The target is a HipA N-terminal subdomain 1 domain-containing protein from an unclassified Frigoribacterium.

Target sequence: MSADLFGTFTNVRPRYARDSSGHVTAYDVERDGVVLGRLWWDSTVDAASYVPSPSQGDIAMNVGMGWMRRLSDAKARGLPVQEAVAELLLPGAVPKHFGALAPGSRREFTSPDEVRIF

Starting nanobody, numbered sequentially along the chain: QVQLQESGGGLVQAGGSLRLSCAASGRIPDLVAMAWFRQTPGKEREFVAAIFWLSGRTLYADSVKGRLTISRGNAKNTVSLQMNVLKPDDTAVYYCAAIILRGGRLDFYWGQGTQVTVSS

The two are predicted to dock like this:
Amino acid sequence: MSADLFGTFTNVRPRYARDSSGHVTAYDVERDGVVLGRLWWDSTVDAASYVPSPSQGDIAMNVGMGWMRRLSDAKARGLPVQEAVAELLLPGAVPKHFGALAPGSRREFTSPDEVRIF
Amino acid sequence: QVQLQESGGGLVQAGGSLRLSCAASGRIPDLVAMAWFRQTPGKEREFVAAIFWLSGRTLYADSVKGRLTISRGNAKNTVSLQMNVLKPDDTAVYYCAAIILRGGRLDFYWGQGTQVTVSS
Repeated sequence: MSADLFGTFTNVRPRYARDSSGHVTAYDVERDGVVLGRLWWDSTVDAASYVPSPSQGDIAMNVGMGWMRRLSDAKARGLPVQEAVAELLLPGAVPKHFGALAPGSRREFTSPDEVRIF
Repeated sequence: QVQLQESGGGLVQAGGSLRLSCAASGRIPDLVAMAWFRQTPGKEREFVAAIFWLSGRTLYADSVKGRLTISRGNAKNTVSLQMNVLKPDDTAVYYCAAIILRGGRLDFYWGQGTQVTVSS
């Protein structure tokens, strides 16, 4: 039984896919000169997620909740992932305490699993 | 090759209005957004406004909300910035940018800029 059988009565928030079988693009999430994590995305499968840096403990996890909320909100608005990421790259799109995407940190990885290796 | 051409800059009295336009030319298969930035000498470029091409959503810097309006122009791949109630602090070179999805990446393309000067 899927949520679409109850569509008018179900309040399920859509999210971007959280896996990809191919190459992904990522940006570092930085705050006060510290890399807290990475936001990765793949427009071919409409995927995006945040990966906390293991060395940054609770701060990386807490900031990550904010980034995942922004991604969820963008998906709920029906944005394709490339629009969501473009919005997040613009200054002032995210409250400063969550940090910002570092545009110069753009890199490609062969899979989302590799993004977890800082 | 993507080329951006700004127009509509100039000198205006405080409280006045200007309308900037920007046209993107060349092959633009996956335009994601068009945006305006501004820069004063000795400072980094400051985001002003953006419009997202697929959704039609707009985003504004806090400093310009309620005074500046970004919209699509009448011509293909054109954006306008209506600037009302201008202040001397709005004096800057205004740059148009296009954000294009290319090869799984978001690439930014910039125009040459147009000067806006607001006199008191």

All the structures and outcomes here come from computation, and none has been measured at the bench.

## Variant 1: positions 32, 52 and 106

With p.Val32Thr, p.Phe52Leu and p.Leu106His, the binder is predicted to bind much less tightly. In CDR2, Phe52 lies against target Ala86, Glu87 and Leu90, whereas leucine touches Leu79 and Glu83. Thr32 in CDR1 gives up target Gln82. His106 in CDR3 keeps the hydrophobic patch of target Trp41, Val85 and Ala86, but loses a backbone hydrogen bond to target Arg106. Any of the three could be responsible, so the starting design remains the running best.

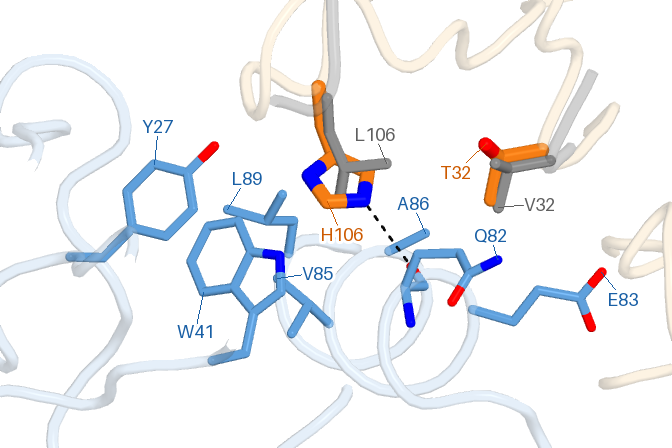
p.Leu106His and p.Val32Thr near target Trp41, Gln82, Glu83 and Ala86, with old side chains gray, new ones orange and target residues blue. Throughout, dashed lines are the polar contacts of just the one model drawn; the discussion ignores those that don't recur across predictions.

## Variant 2: positions 57, 103 and 105

Scoring of p.Arg57Asn, p.Gly103Phe and p.Arg105Gln places predicted binding about level with the running best. Removing the arginines relieves like-charge pairings with target Arg77 and Arg106, but sacrifices binder Arg57's salt bridge to target Glu87. Asn57 hydrogen-bonds to the target Arg77 backbone, and the Phe103 backbone bonds to target Arg106. Gains and losses may cancel, and nothing is carried forward.

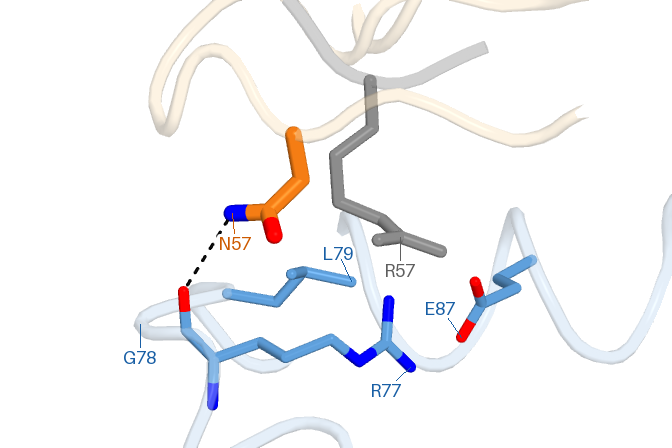
p.Arg57Asn beside target Arg77, Leu79 and Glu87.

## Variant 3: position 104

Predicted affinity after p.Gly104Asn stands above that of the running best. This CDR3 residue makes the same backbone hydrogen bond to target Thr25 before and after, so its own contacts don't explain the gain. Elsewhere, the binder's Trp53 backbone gains a bond to target Glu83 and framework contacts shift. Asparagine is less flexible than glycine and may steady the loop. This becomes the running best.

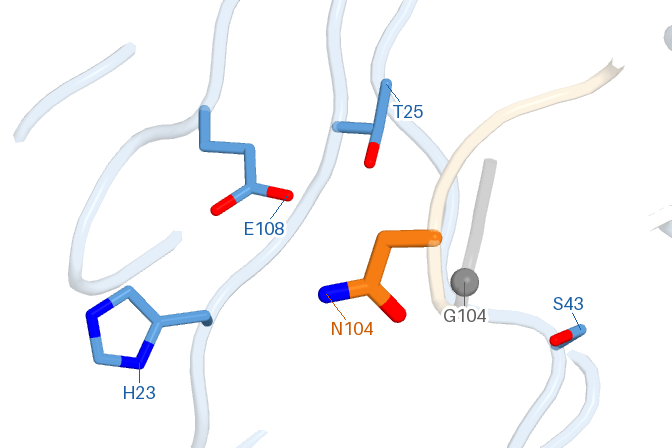
p.Gly104Asn with target His23, Thr25, Ser43 and Glu108.

## Variant 4: positions 52, 54 and 108

With p.Phe52Tyr, p.Leu54Lys and p.Phe108Asn, the modelled binder appears to bind far less tightly. No reliable complex emerges, so the new contacts are unknown. The old side chains meet target Leu79, Glu83 and Glu87 (Phe52), Pro80 (Leu54) and Leu89 (Phe108). Each replacement adds polarity to a hydrophobic side chain's site, which may be costly, but their effects can't be separated.

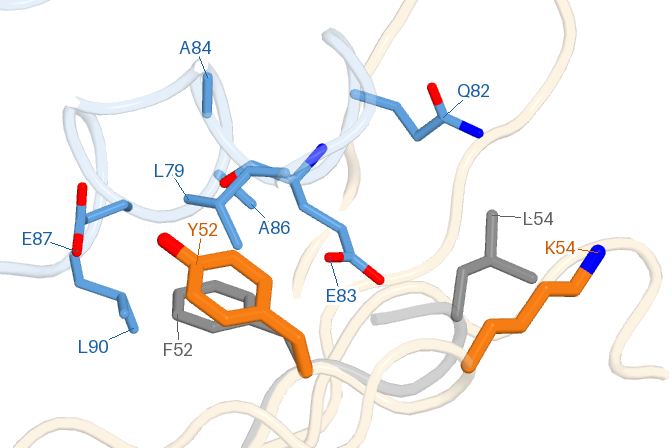
p.Phe52Tyr and p.Leu54Lys laid onto the earlier design's pose, near target Leu79, Glu83 and Glu87.

## Variant 5: position 55

Scoring of p.Ser55Pro puts predicted binding far below the running best. Ser55 in CDR2 hydrogen-bonds to target Glu83 through both backbone and side chain. Proline has neither an amide hydrogen nor a hydroxyl, and makes no lasting contact. The binder's Trp53 also loses its bond to Glu83, suggesting that the loop's wider hold on this carboxylate is disturbed.

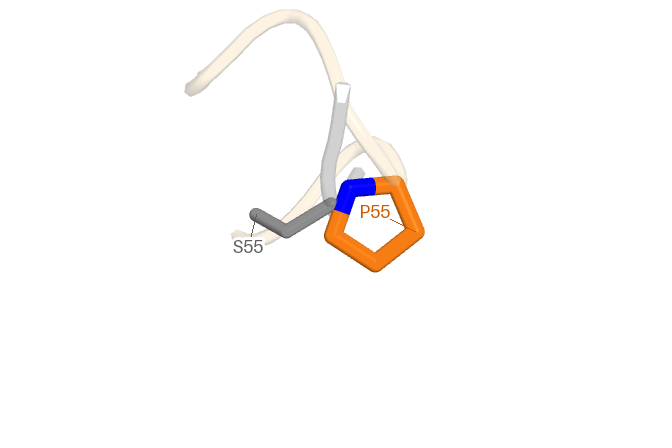
p.Ser55Pro with the old binder laid onto the new pose, where no target residue is close enough to draw.

## Variant 6: positions 54, 55 and 106

Computed affinity after p.Leu54Arg, p.Ser55His and p.Leu106Phe stands far below that of the running best. Arg54 forms a salt bridge with target Glu83, but the backbone bonds from positions 54 and 55 and the serine's side-chain bond all disappear. His55 touches only target Leu79, while Phe106 trades target Trp41 for Leu89. One salt bridge may be poor compensation for that hydrogen-bond network.

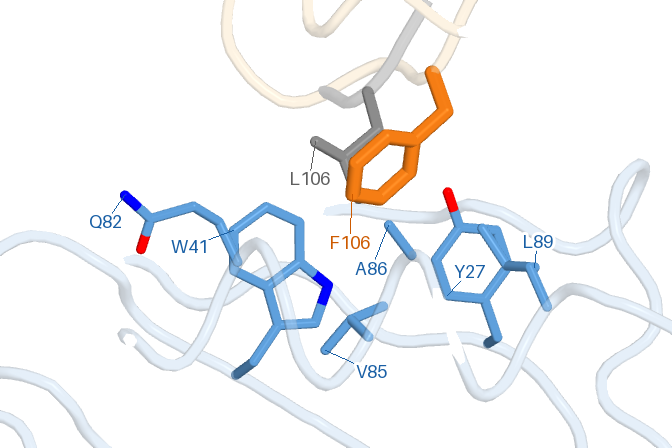
p.Leu106Phe among target Trp41, Val85, Ala86 and Leu89.

## Variant 7: positions 54, 57 and 106

With p.Leu54Ile, p.Arg57Tyr and p.Leu106Phe, the binder is predicted to bind more tightly. Ile54 preserves the contact with target Pro80 and the backbone bond to Glu83. Tyr57 rests against target Arg77 and Leu79 and hydrogen-bonds to Arg77, with no positive charge to repel it. Phe106 keeps target Trp41, Val85 and Ala86 and adds Gln82 and Leu89.

No single replacement can take the credit, though the return of Phe106 suggests that variant 6 suffered mainly from its CDR2 changes. All three join Asn104 in the new running best.

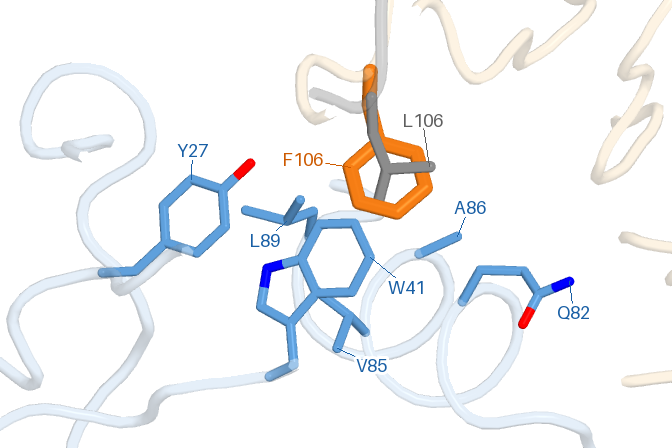
p.Leu106Phe with target Trp41, Gln82, Val85, Ala86 and Leu89.

## Variant 8: position 55

Scoring of p.Ser55Gly places predicted binding far below the running best. Glycine keeps the backbone bond to target Glu83, but loses the hydroxyl's bond and the contact with target Leu79. Several framework contacts go too. The backbone bond alone seems insufficient: serine probably matters for its hydroxyl, and perhaps for keeping the loop less flexible.

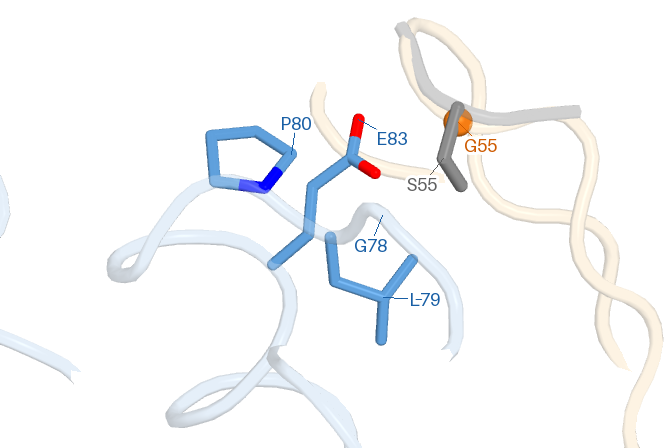
p.Ser55Gly beside target Leu79, Pro80 and Glu83.

## Variant 9: position 99

Predicted affinity after p.Ile99Thr stands below that of the running best. Ile99 in CDR3 touches target Ala86 and Leu90, while the shorter, more polar threonine holds neither consistently. Framework Phe37 also loses target Leu90 and Pro91. This nonpolar surface appears to prefer isoleucine's reach and hydrophobicity.

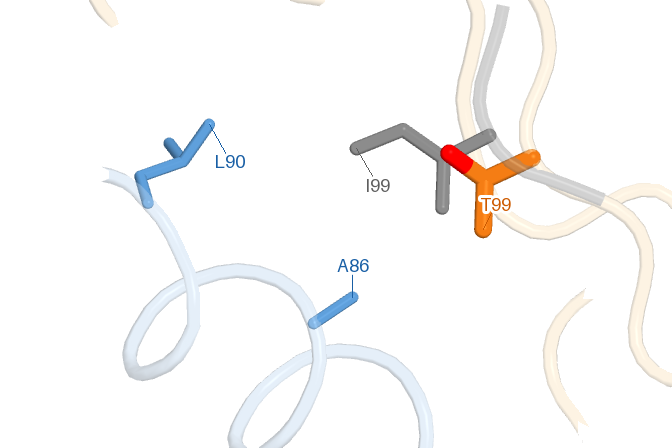
p.Ile99Thr opposite target Ala86 and Leu90.

## Variant 10: position 52

With p.Phe52Val, the binder is expected to bind far less tightly, and the model can't settle on a placement. Phe52 spans Glu83, Ala86 and Glu87, about a turn of the target helix. Valine is hydrophobic too, so the likely problem is shape: a short, branched side chain can't cover the same surface as a flat ring.

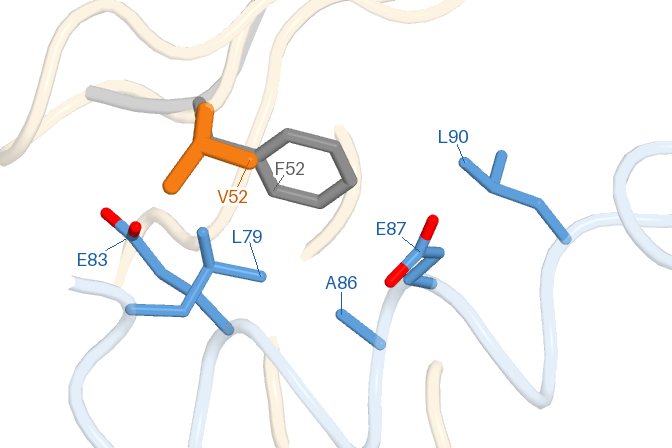
p.Phe52Val laid onto the earlier design's pose, facing target Glu83, Ala86 and Glu87.

## Variant 11: positions 55, 57 and 106

Scoring of p.Ser55Ala, p.Tyr57Asn and p.Phe106Val leaves predicted binding far below the running best, with no dependable complex. The replacements remove the hydroxyl that bonds to target Glu83, the ring beside target Arg77 and much of the bulk against target Trp41. Asn57 is tolerated in variant 2, which makes the other two likelier causes.

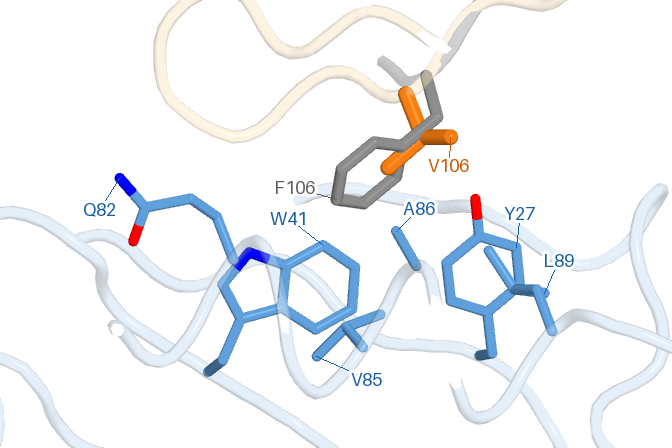
p.Phe106Val with target Trp41, Val85, Ala86 and Leu89.

## Variant 12: positions 50, 52 and 57

Computed affinity after p.Ala50Phe, p.Phe52Asn and p.Tyr57Met stands far below that of the running best, and the binding geometry is uncertain. Ala50 in CDR2 only grazes target Leu90, so a ring there might add contact or cause crowding. Methionine lacks the hydroxyl of Tyr57, which bonds to target Arg77. Given variant 10, losing the Phe52 ring could be enough by itself.

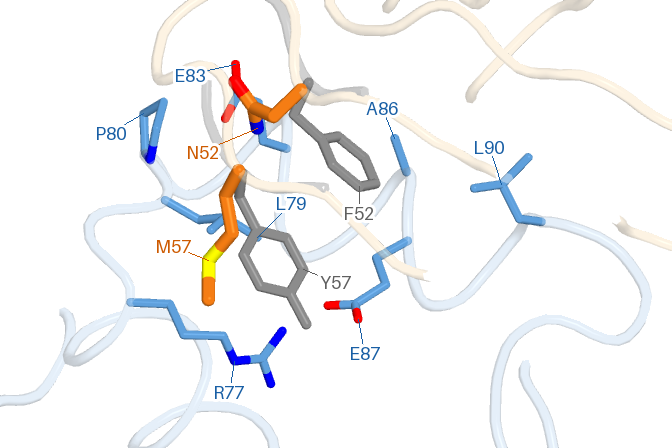
p.Phe52Asn and p.Tyr57Met laid onto the earlier design's pose, near target Arg77, Leu79, Glu83 and Glu87.

## Variant 13: position 106

With p.Phe106Ile, the binder is predicted to bind about as tightly. Isoleucine keeps target Trp41, Val85, Ala86 and Leu89 and gives up only Gln82, which binder Val32 picks up. The patch seems to need a sizeable hydrophobic side chain, not necessarily an aromatic one. The running best keeps Phe106.

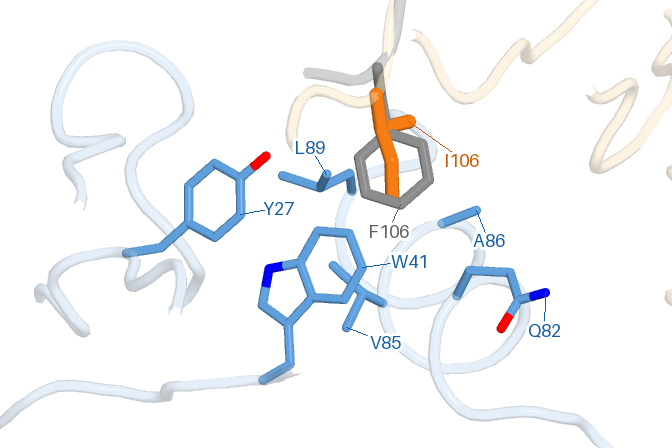
p.Phe106Ile among target Trp41, Val85, Ala86 and Leu89.

## Variant 14: positions 52, 55 and 59

Scoring of p.Phe52Tyr, p.Ser55Asp and p.Leu59Tyr places predicted binding far below the running best, without a trustworthy structure. Aspartate would put a negative charge where serine bonds to target Glu83, a plausible source of repulsion. The tyrosines add bulk and polarity where Phe52 and Leu59 both meet target Glu87. As in variant 4, the effect of Tyr52 isn't isolated.

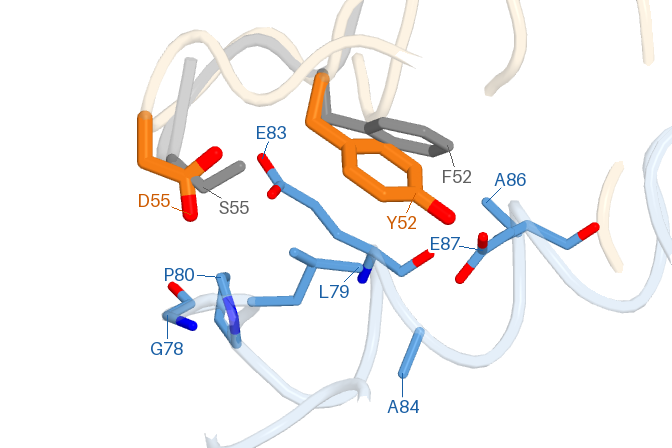
p.Phe52Tyr and p.Ser55Asp laid onto the earlier design's pose, near target Leu79, Glu83 and Glu87.

## Variant 15: positions 52, 54 and 101

Predicted affinity after p.Phe52Leu, p.Ile54Lys and p.Leu101Ile stands far below that of the running best. As in variant 1, Leu52 touches target Leu79 and Glu83 but misses Ala86 and Glu87. Lys54 keeps the backbone bond to target Glu83, yet loses Pro80 and forms no salt bridge. In CDR3, Ile101 retains target Trp41 but drops Gln82. These losses probably add up.

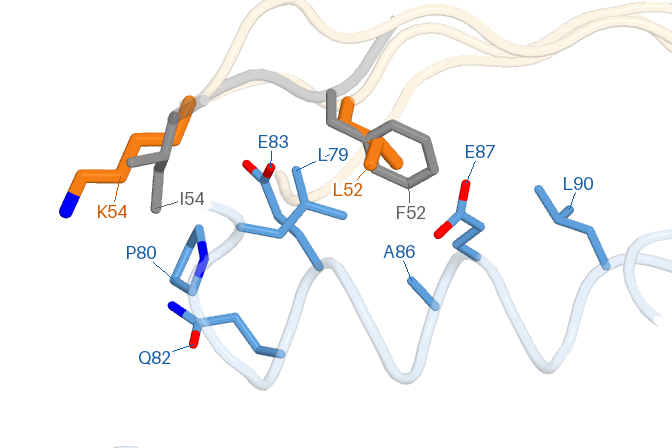
p.Phe52Leu and p.Ile54Lys with target Leu79, Pro80, Glu83, Ala86 and Glu87.

## Variant 16: positions 55, 101 and 108

With p.Ser55Asn, p.Leu101Thr and p.Phe108Ser, the modelled binder appears to bind far less tightly and finds no convincing position. Asparagine can donate hydrogen bonds, but may be too long to take serine's place at target Glu83. The other two replacements remove hydrophobic bulk from beside target Trp41 and Leu89, so the cause may be shared.

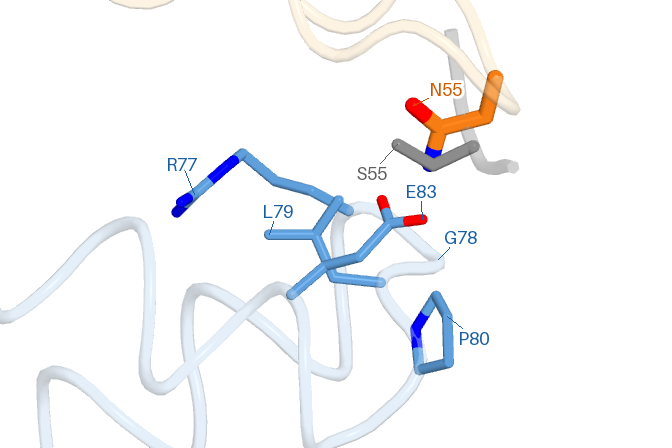
p.Ser55Asn beside target Arg77, Leu79, Pro80 and Glu83.

## Variant 17: position 52

Scoring of p.Phe52Lys puts predicted binding far below the running best, and no credible complex forms. A positive charge might look attractive between target Glu83 and Glu87. However, the ring covers Ala86 and presumably the glutamates' nonpolar stems, and that close fit seems to matter more than charge complementarity.

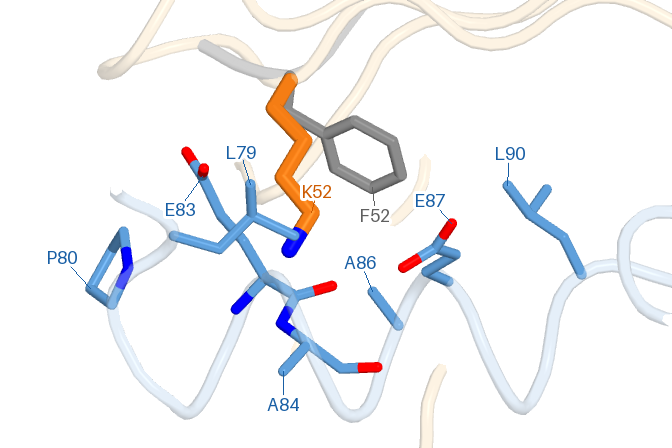
p.Phe52Lys laid onto the earlier design's pose, facing target Glu83, Ala86 and Glu87.

## Variant 18: position 32

Computed affinity after p.Val32Phe stands far below that of the running best. Val32 sits against target Glu83, the residue held by CDR2. With phenylalanine the model gives no reliable arrangement, so the cause is unseen, but a large ring could well crowd this spot.

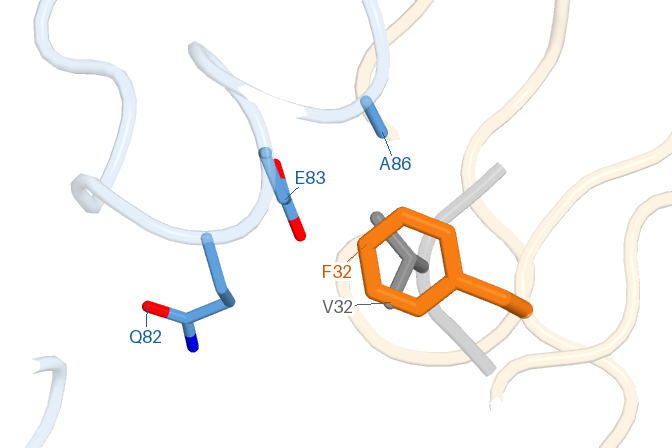
p.Val32Phe near target Gln82, Glu83 and Ala86.

## Variant 19: positions 32, 57 and 108

With p.Val32Ile, p.Tyr57Ser and p.Phe108Leu, the binder is predicted to bind about as tightly. Ile32 keeps target Glu83 and adds Gln82, suggesting room for modest growth. Ser57 only brushes target Arg77 and Leu79, and Leu108 touches target Pro91 instead of Leu89. Either Tyr57 is dispensable or the other replacements compensate for it. The running best is unchanged.

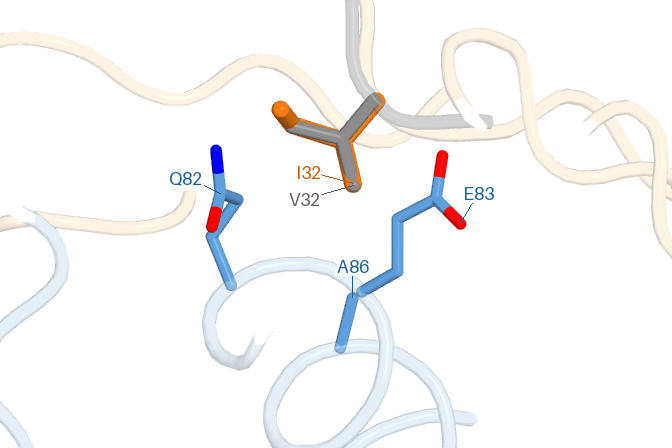
p.Val32Ile near target Gln82, Glu83 and Ala86.

## What this target wants

The best design overall is variant 7, carrying p.Leu54Ile, p.Arg57Tyr, p.Gly104Asn and p.Leu106Phe. Its interface is confidently modelled, and its predicted binding is far better than the starting design's.

Final sequence: QVQLQESGGGLVQAGGSLRLSCAASGRIPDLVAMAWFRQTPGKEREFVAAIFWISGYTLYADSVKGRLTISRGNAKNTVSLQMNVLKPDDTAVYYCAAIILRGNRFDFYWGQGTQVTVSS

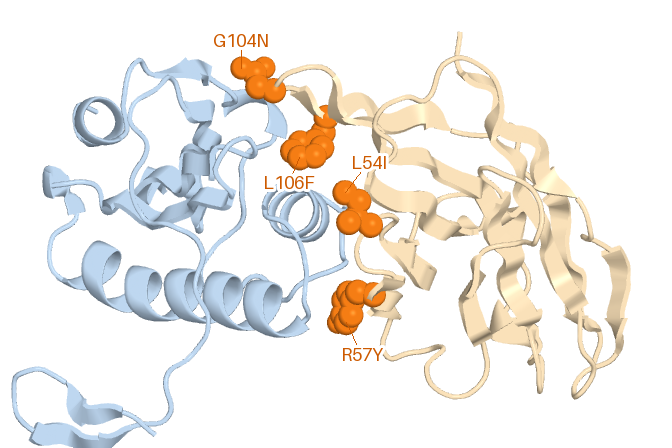
The final complex, with the target pale blue, the binder pale orange and side chains that differ from the start as orange spheres.

The predictions favor a CDR2 that holds target Glu83 through the backbones of residues 53 to 55 and the Ser55 hydroxyl, while Phe52 lies along the helix. Every variant altering Phe52 or Ser55 fares far worse. Position 54 suits leucine or isoleucine against target Pro80. Position 57 is more forgiving, with tyrosine, asparagine and serine all appearing in level or improved variants.

In CDR3, they favor a sizeable hydrophobic residue at 106, such as phenylalanine or isoleucine, against target Trp41, Val85, Ala86 and Leu89. Ile99 is preferred over threonine beside target Leu90. Asn104 is preferred over glycine, and in the final model it hydrogen-bonds to target Thr25, Arg106 and Glu108. Binder Leu101, Phe108 and framework Phe37 and Phe47 supply further nonpolar contact, while position 32 suits valine or isoleucine.

The predictions argue against a bulky ring at 32, small polar residues on the hydrophobic contacts, and positive charges placed at 52 or 54 simply because target glutamates are nearby.